Nanobody substitutions against the iron-sulfur cluster assembly protein CyaY

The target, CyaY: MNETEFHQLVDSQLERIEAAIDEAGADIDYETSGNVMTLEFDDGSQIIINRQEPMREIWLASKSGGYHFKSIDGEWICSKTGLELLTLLKQECDKHADEPIDWV

The starting nanobody, numbered sequentially rather than by an antibody scheme: EVQLVESGGGLVQPGGSLRLSCAASGFTFSDAEMAWFRQAPGKEREFVAESDINGTTYYGASVVGRFTMSRDDSKNTVYLQMNSLRAEDTAVYYCAAFVWYSNGIPGFYWGQGTLVTVSS

Computed backbone of the complex, before any changes:
Amino acid sequence: MNETEFHQLVDSQLERIEAAIDEAGADIDYETSGNVMTLEFDDGSQIIINRQEPMREIWLASKSGGYHFKSIDGEWICSKTGLELLTLLKQECDKHADEPIDWV
Amino acid sequence: EVQLVESGGGLVQPGGSLRLSCAASGFTFSDAEMAWFRQAPGKEREFVAESDINGTTYYGASVVGRFTMSRDDSKNTVYLQMNSLRAEDTAVYYCAAFVWYSNGIPGFYWGQGTLVTVSS
């Protein structure tokens, strides 16, 4: 996967994350600056999502720890857990949120 | 200044063992997740092992059962014990650190790498 292809796939994935948060009506403030997307929760805790170009990976950090995802056939799969990125992100958001999130 | 310095790479025969070290400085070691990655010639960098913030270790499928990651907090050092080495383990091995700062932005750092060659 070349560099341009990587950034296009990551941009698409970040849009899917934003759409999932918006569709759920979740109280999560998201912002992207450079290579870093920040999700901020009501209690001030954060999840950080960072694109890591040398590995062609997306990295996610929460209070639970760090996770790294490689693109396999258009899906982002965590190398250490085997979970798909949105699945793992929803689990981590549920841990950070004060109230249950109704994921669509 | 954050530094990660790998050592212990070299030439080894198939079936042999090596122990890699990564000395870390410039951050609070006990609060960081530490990892090993490797890059074989012509391939993308791949996950080898990680020690998460809870102390749980994880391994890539190609190395599970053969490699053991450990840490020594008194020396700010992580180790990768590599046993039953195979030709496909030939790669540059990189130490990595994932550091959370109080401002919520993670610091991610790579070492310079150490070469492991498995050849008869």

Every structure and outcome here is a model's prediction about the interface, and none is a laboratory measurement.

1. F98Q, in CDR3, is computed to be unfavorable relative to the starting design, our first reference. The phenylalanine rests against target W59 and G66, whereas the glutamine mutant cannot be placed on CyaY with confidence. A long, flexible amide may sit poorly between an indole and a glycine, where it could lose water without finding a hydrogen-bond partner.

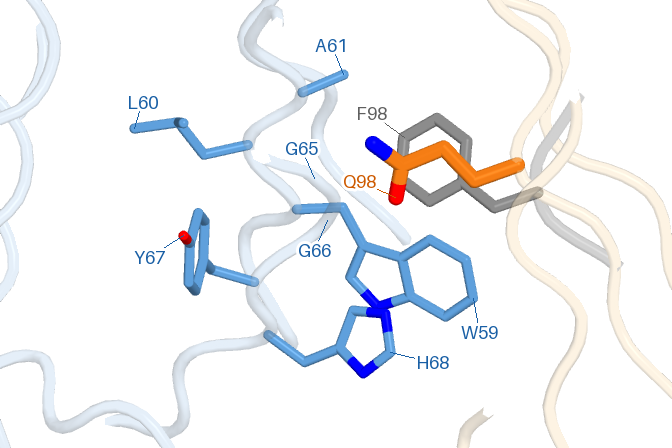
F98Q near target W59 and G66, with the old side chain gray, the new one orange and target residues blue, as in all the close-ups. Here and below, any dashes link polar atoms that lie close in one sampled model; the text goes by what most predictions agree on, which may be fewer bonds.

2. E33D, in CDR1, is predicted to be neutral. The glutamate lies against target G65 and hydrogen-bonds to the backbone of G66. Aspartate, one methylene shorter, gives up both and forms a salt bridge with target K80 instead. The exchange appears to be about even, and the reference keeps E33.

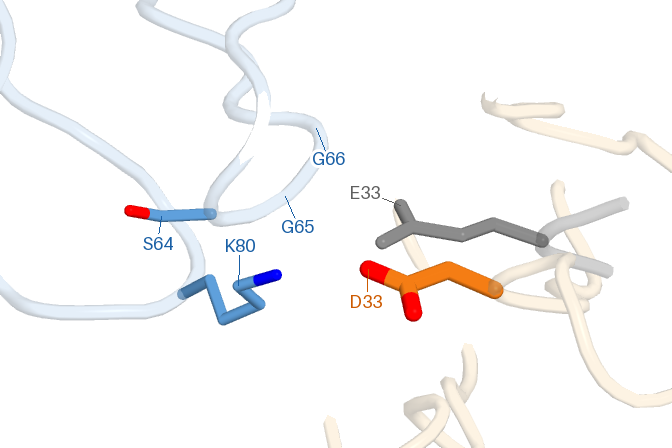
E33D with target G65, G66 and K80.

3. D52Y in CDR2 and P106L in CDR3 together give a large predicted loss. In the reference, D52 only grazes target K80 and P106 sits against target I48; the mutant has no reliable placement. Removing an acid near a lysine could be costly, as could losing the proline's restraint on the loop, but the pair does not tell us which matters.

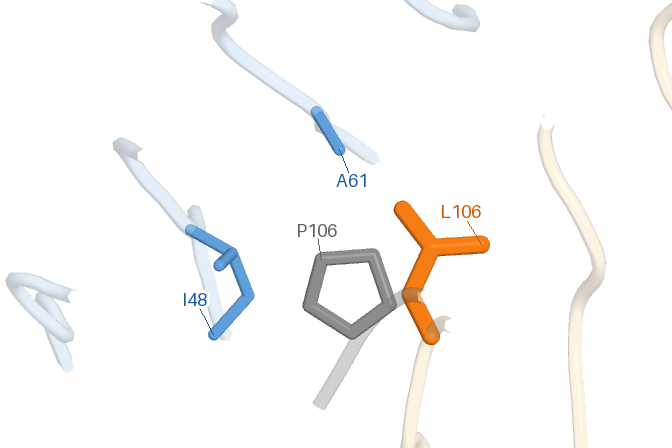
P106L by target I48 and A61, with the mutant laid onto the reference pose.

4. Y58D, in CDR2, is expected to hurt. The tyrosine lies along target K80, and with aspartate the model is unsure how the complex fits together. An acid might seem a natural partner for lysine, but the ring probably offers a broad surface for the lysine's aliphatic stem that a short carboxylate cannot supply.

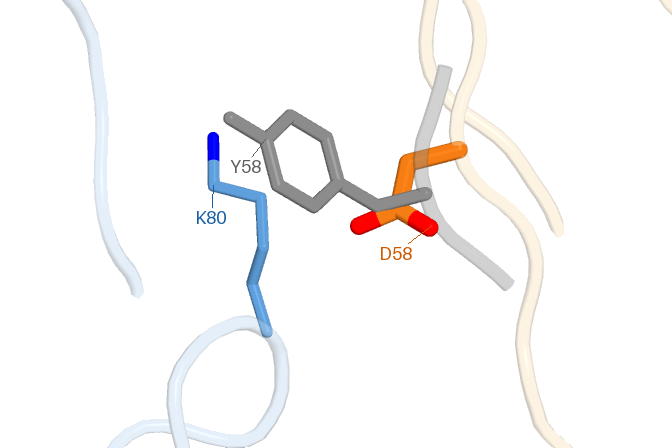
Y58D beside target K80.

5. F108A, in CDR3, is inferior by the score. F108 leans on target W59, and cutting it back to a methyl group leaves the binding mode uncertain. The likely cost is the aromatic contact with the tryptophan, which alanine is too small to replace.

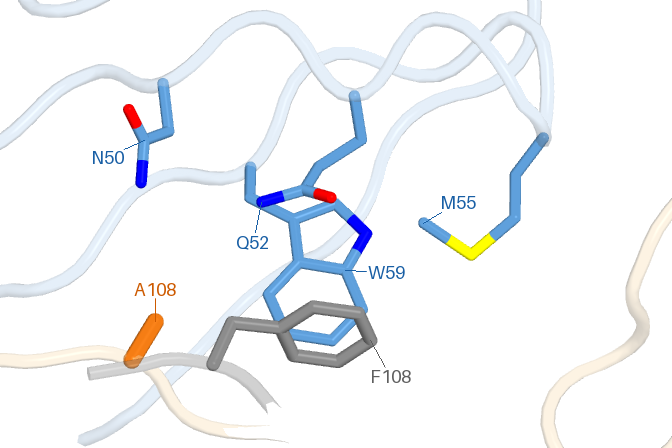
F108A with target N50, Q52, M55 and W59.

6. N54H in CDR2 combined with F108Y in CDR3 is predicted to be very damaging. N54 has no consistent partner on CyaY, while F108 meets target W59, and the double mutant finds no dependable pose. The added hydroxyl at 108 is the more obvious suspect because that ring is in the interface, though this mutant cannot clear the histidine.

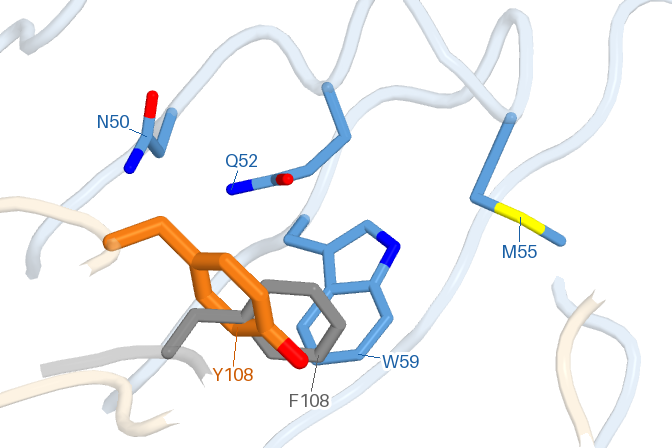
F108Y with target N50, Q52, M55 and W59.

7. For F108D, the predicted loss is large. The ring contact with target W59 is removed, and the nanobody no longer docks convincingly. Aspartate probably pays twice, covering little of the indole and bringing a charge to a surface where it would be poorly solvated.

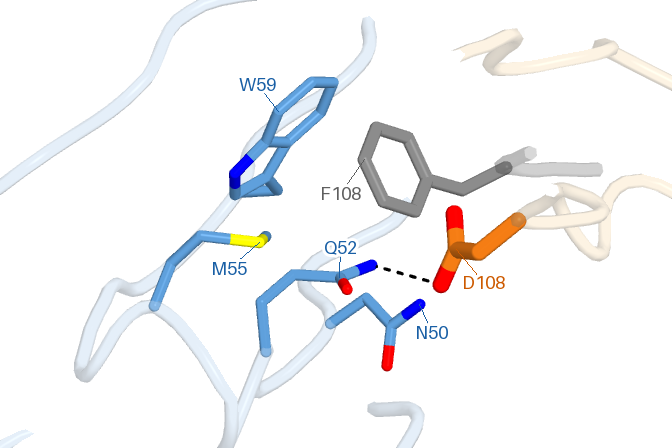
F108D with target N50, Q52, M55 and W59.

8. I53R in CDR2 together with I105H in CDR3 is computed to be favorable. I53 only brushes target K63 and S64, whereas arginine hydrogen-bonds to the K63 backbone. I105 has no regular partner, whereas histidine lies against target Q46 and hydrogen-bonds to it. Elsewhere, binder W100 trades target A61 and G65 for H96, and binder F47 leaves target S79. Both substitutions replace an underused hydrocarbon with a polar group that finds a partner, which plausibly explains the gain, although the credit cannot be divided. Both are carried into the new reference.

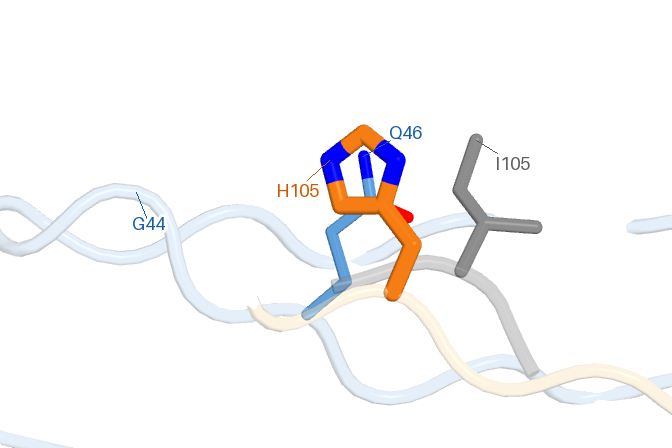
I105H by target G44 and Q46, with the old binder laid onto the mutant's pose.

9. F108V is expected to hurt badly. In this reference, the CDR3 phenylalanine is seated among target I48, N50, W59, L60 and A61, and with valine the pose becomes unreliable. Hydrophobicity alone is evidently not enough: a short, branched side chain presumably cannot span this patch of sheet as a flat ring does.

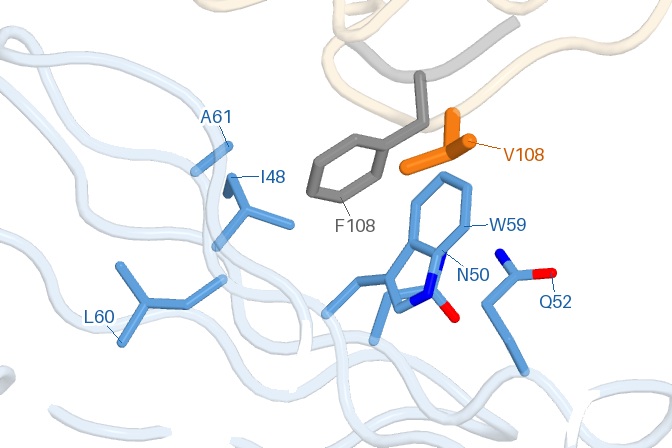
F108V with target I48, N50, W59, L60 and A61.

10. R53E, a charge reversal in CDR2, is computed to be strongly unfavorable. The arginine's hydrogen bond to the backbone of target K63 has no clear successor, since the mutant cannot be positioned reliably. Exposed backbone carbonyls welcome a donor such as guanidinium, and a carboxylate would probably be repelled by them, whatever the appeal of the nearby lysine.

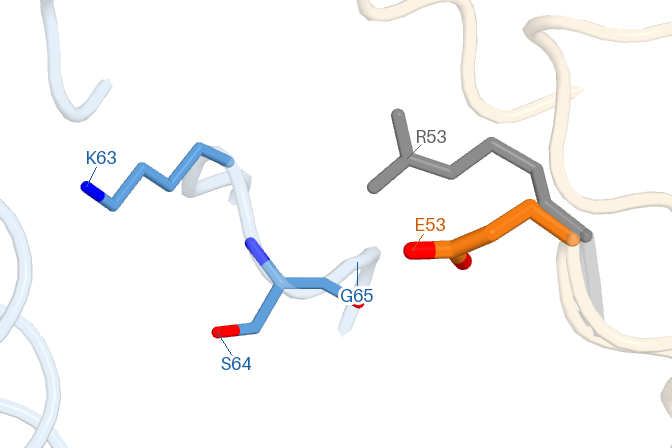
R53E by target K63, S64 and G65, with the mutant laid onto the reference pose.

11. E33Q, in CDR1, is a predicted gain. The glutamate here touches target G65, hydrogen-bonds to the G66 backbone and forms a salt bridge with K80. Glutamine keeps the backbone bond and settles against G66, without the salt bridge. Binder W100 moves off target K63 onto G65 and G66 and bonds to the S62 backbone, while binder F37 loses target H68 and binder E44 loses its salt bridge to target K70. A neutral amide may be easier to bury against backbone than a carboxylate, and the repositioned tryptophan may contribute. Q33 joins the reference.

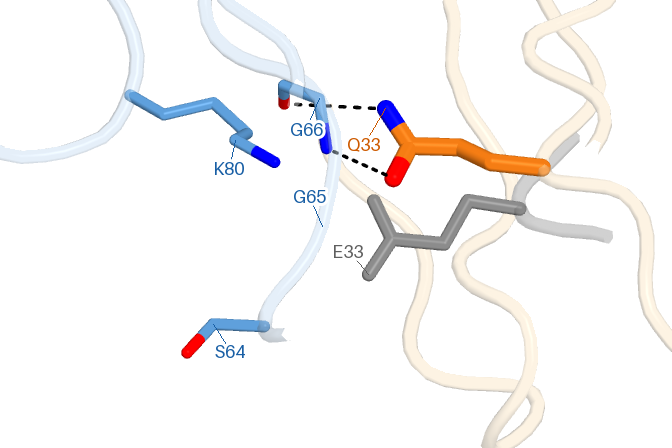
E33Q with target G65, G66 and K80.

12. F108Y, now on its own, is far inferior by the score. The phenylalanine contacts target I48, N50, W59 and A61; tyrosine retains W59 and A61 and hydrogen-bonds to the L60 backbone, but leaves I48 and N50. Binder W110 also loses a hydrogen bond to target Q52, although binder E44 recovers its salt bridge to K70. Accommodating the hydroxyl seems to shift the ring, at a cost the new polar contacts do not repay.

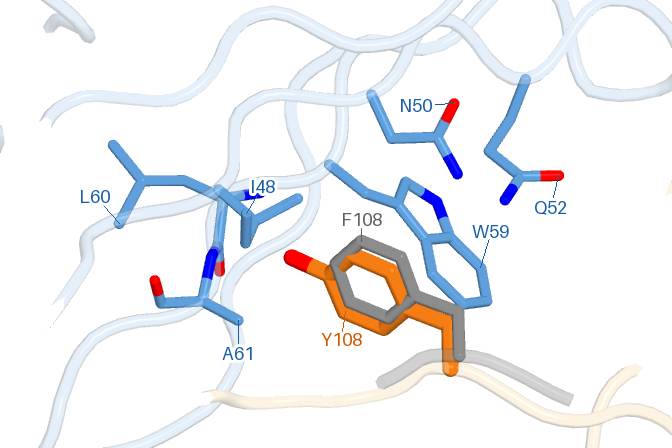
F108Y with target I48, N50, W59, L60 and A61.

13. R53Y in CDR2 with G104H in CDR3 is predicted to be damaging. The arginine's hydrogen bonds to the backbone of target K63 and S64 give way to tyrosine simply lying over K63, S64 and G65. G104 makes a main-chain hydrogen bond with target Q46, whereas histidine holds no lasting contact. Binder W100 slides from target S62, G65 and G66 toward S45, Q46 and A61. Either lost backbone interaction could explain the result, and the glycine may allow a loop shape that histidine resists.

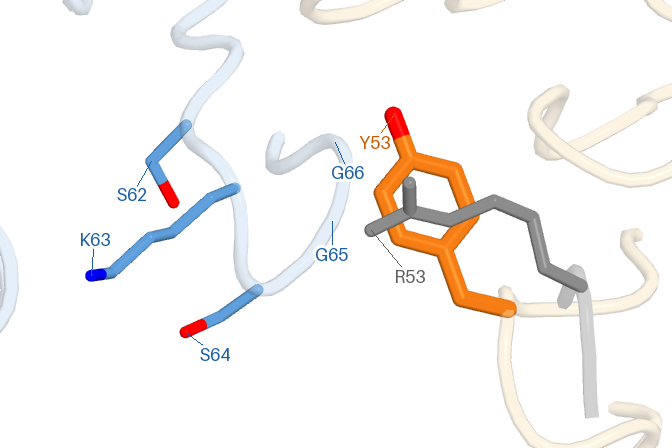
R53Y with target K63, S64 and G65.

14. F98T, in CDR3, is predicted to be highly advantageous. Phenylalanine rests on target W59 and G66, yet threonine makes only a glancing contact with A61. Binder F37 regains target H68, while binder F47 and E50 lose their contacts with that histidine. These changes do not readily explain so large a gain. Perhaps a compact, β-branched residue supports the base of the loop and relieves crowding, which the longer glutamine tried in the starting design would do less well. The reference now carries T98.

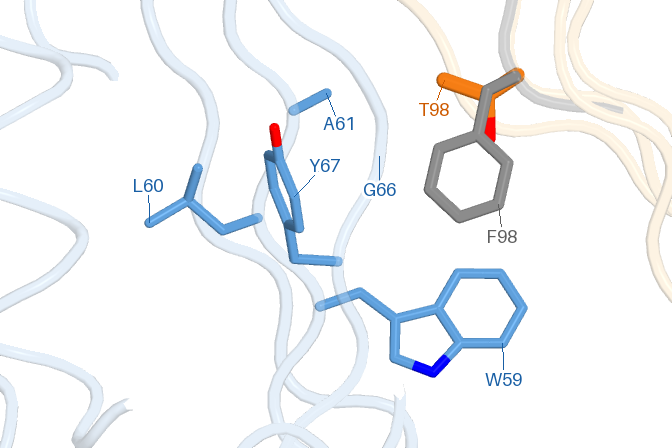
F98T with target W59, A61 and G66.

15. N103S and F108G, both in CDR3, are together expected to hurt severely. N103 only skims target G44 and S45, while F108 covers I48, N50, W59, L60 and A61; the double mutant's placement is uncertain. Deleting the ring is the probable cause given the other substitutions at 108, but the serine's own effect is unknown.

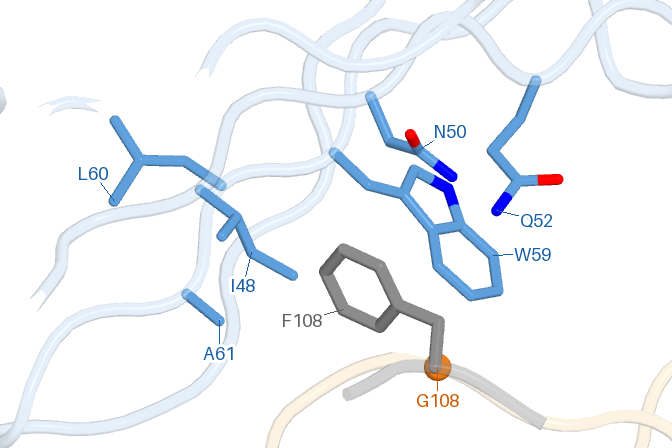
F108G by target I48, N50, W59 and A61, with the mutant laid onto the reference pose.

16. With G107R, in CDR3, the outcome is a predicted loss. The glycine is just within reach of target I48, and arginine, for all its length, makes only fleeting contact with Q46 and I48. Binder F108 meanwhile loses target L60, and binder R53 loses its bond to the S64 backbone. A side chain between P106 and F108 may disturb the loop while offering little in return.

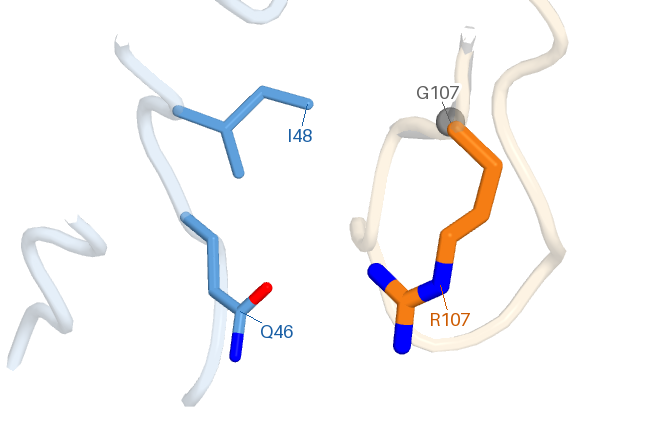
G107R with target Q46 and I48.

17. F108Y, in the T98 background, is computed to be very unfavorable. Tyrosine keeps target N50 and W59 but gives up the phenylalanine's contacts with I48, L60 and A61. Binder P106 also leaves target Q46, and binder R53 lets go of the S64 backbone. The details differ from mutant 12, but both suggest that the site cannot take a hydroxyl without unseating the ring.

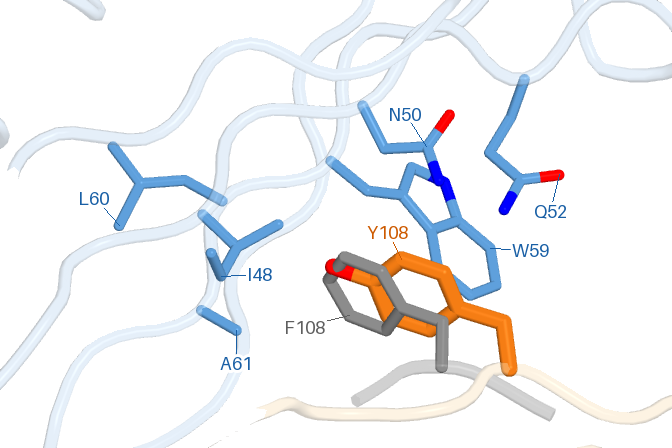
F108Y with target I48, N50, W59, L60 and A61.

18. Q33L, in CDR1, brings a large predicted loss. Glutamine nestles against target G66 and hydrogen-bonds to its backbone, and with leucine no trustworthy pose emerges. Leucine is similar in size but has no polar group, so it probably leaves that backbone unsatisfied. Removing the charge at 33 seems to help only if a hydrogen-bonding group remains.

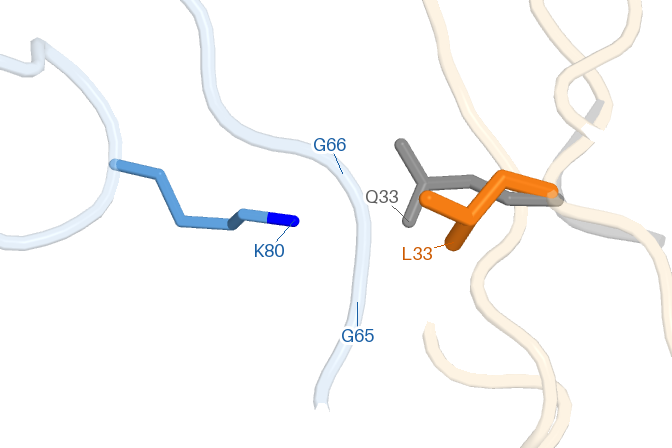
Q33L by target G65, G66 and K80, with the mutant laid onto the reference pose.

The best design overall is mutant 14, which carries E33Q, I53R, F98T and I105H. It is far superior to the start by the score, and its interface is predicted with confidence.

Its sequence: EVQLVESGGGLVQPGGSLRLSCAASGFTFSDAQMAWFRQAPGKEREFVAESDRNGTTYYGASVVGRFTMSRDDSKNTVYLQMNSLRAEDTAVYYCAATVWYSNGHPGFYWGQGTLVTVSS

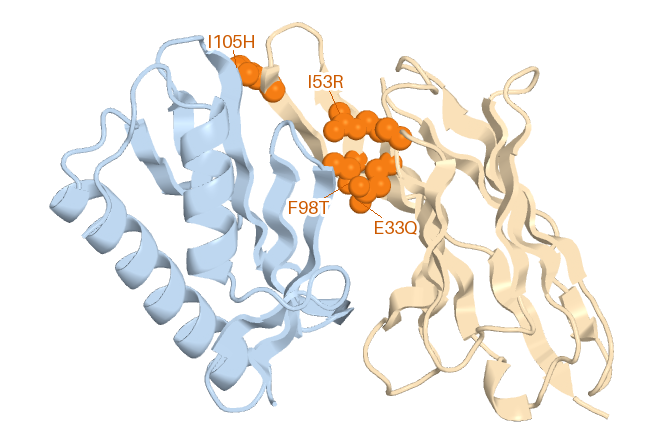
The whole final complex, with CyaY pale blue, the nanobody pale orange and the side chains that differ from the start as orange spheres.

For CyaY, the predictions favor a nonpolar core on the sheet around target I48, W59 and A61. Binder F108 is central to it, and every replacement tried, whether smaller, charged or hydroxylated, fares worse. Binder P106 lies alongside, and framework F37 and W110 cover target M55 and W59, though these framework residues are never varied. At binder position 98, compact threonine is preferred to phenylalanine, and glutamine is disfavored.

Around that core, the predictions favor hydrogen bonds to exposed target backbone: a neutral amide at binder 33 for G66, and an arginine at binder 53 for K63 and S64. Binder W100 bonds to target S62 and lies over G65 and G66, while binder G104 and H105 engage target Q46, with the histidine also reaching the G44 backbone. Target K80 is held by the binder's acidic E50 and D52 and the ring of Y58.

The changes to avoid, by these predictions, are any of the tested departures from F108, leucine at 33, an acid at 53 or 58, and a bulky side chain at 107. Substitutions at 52, 104 and 106 appear only in losing pairs, so they warrant caution without being individually to blame.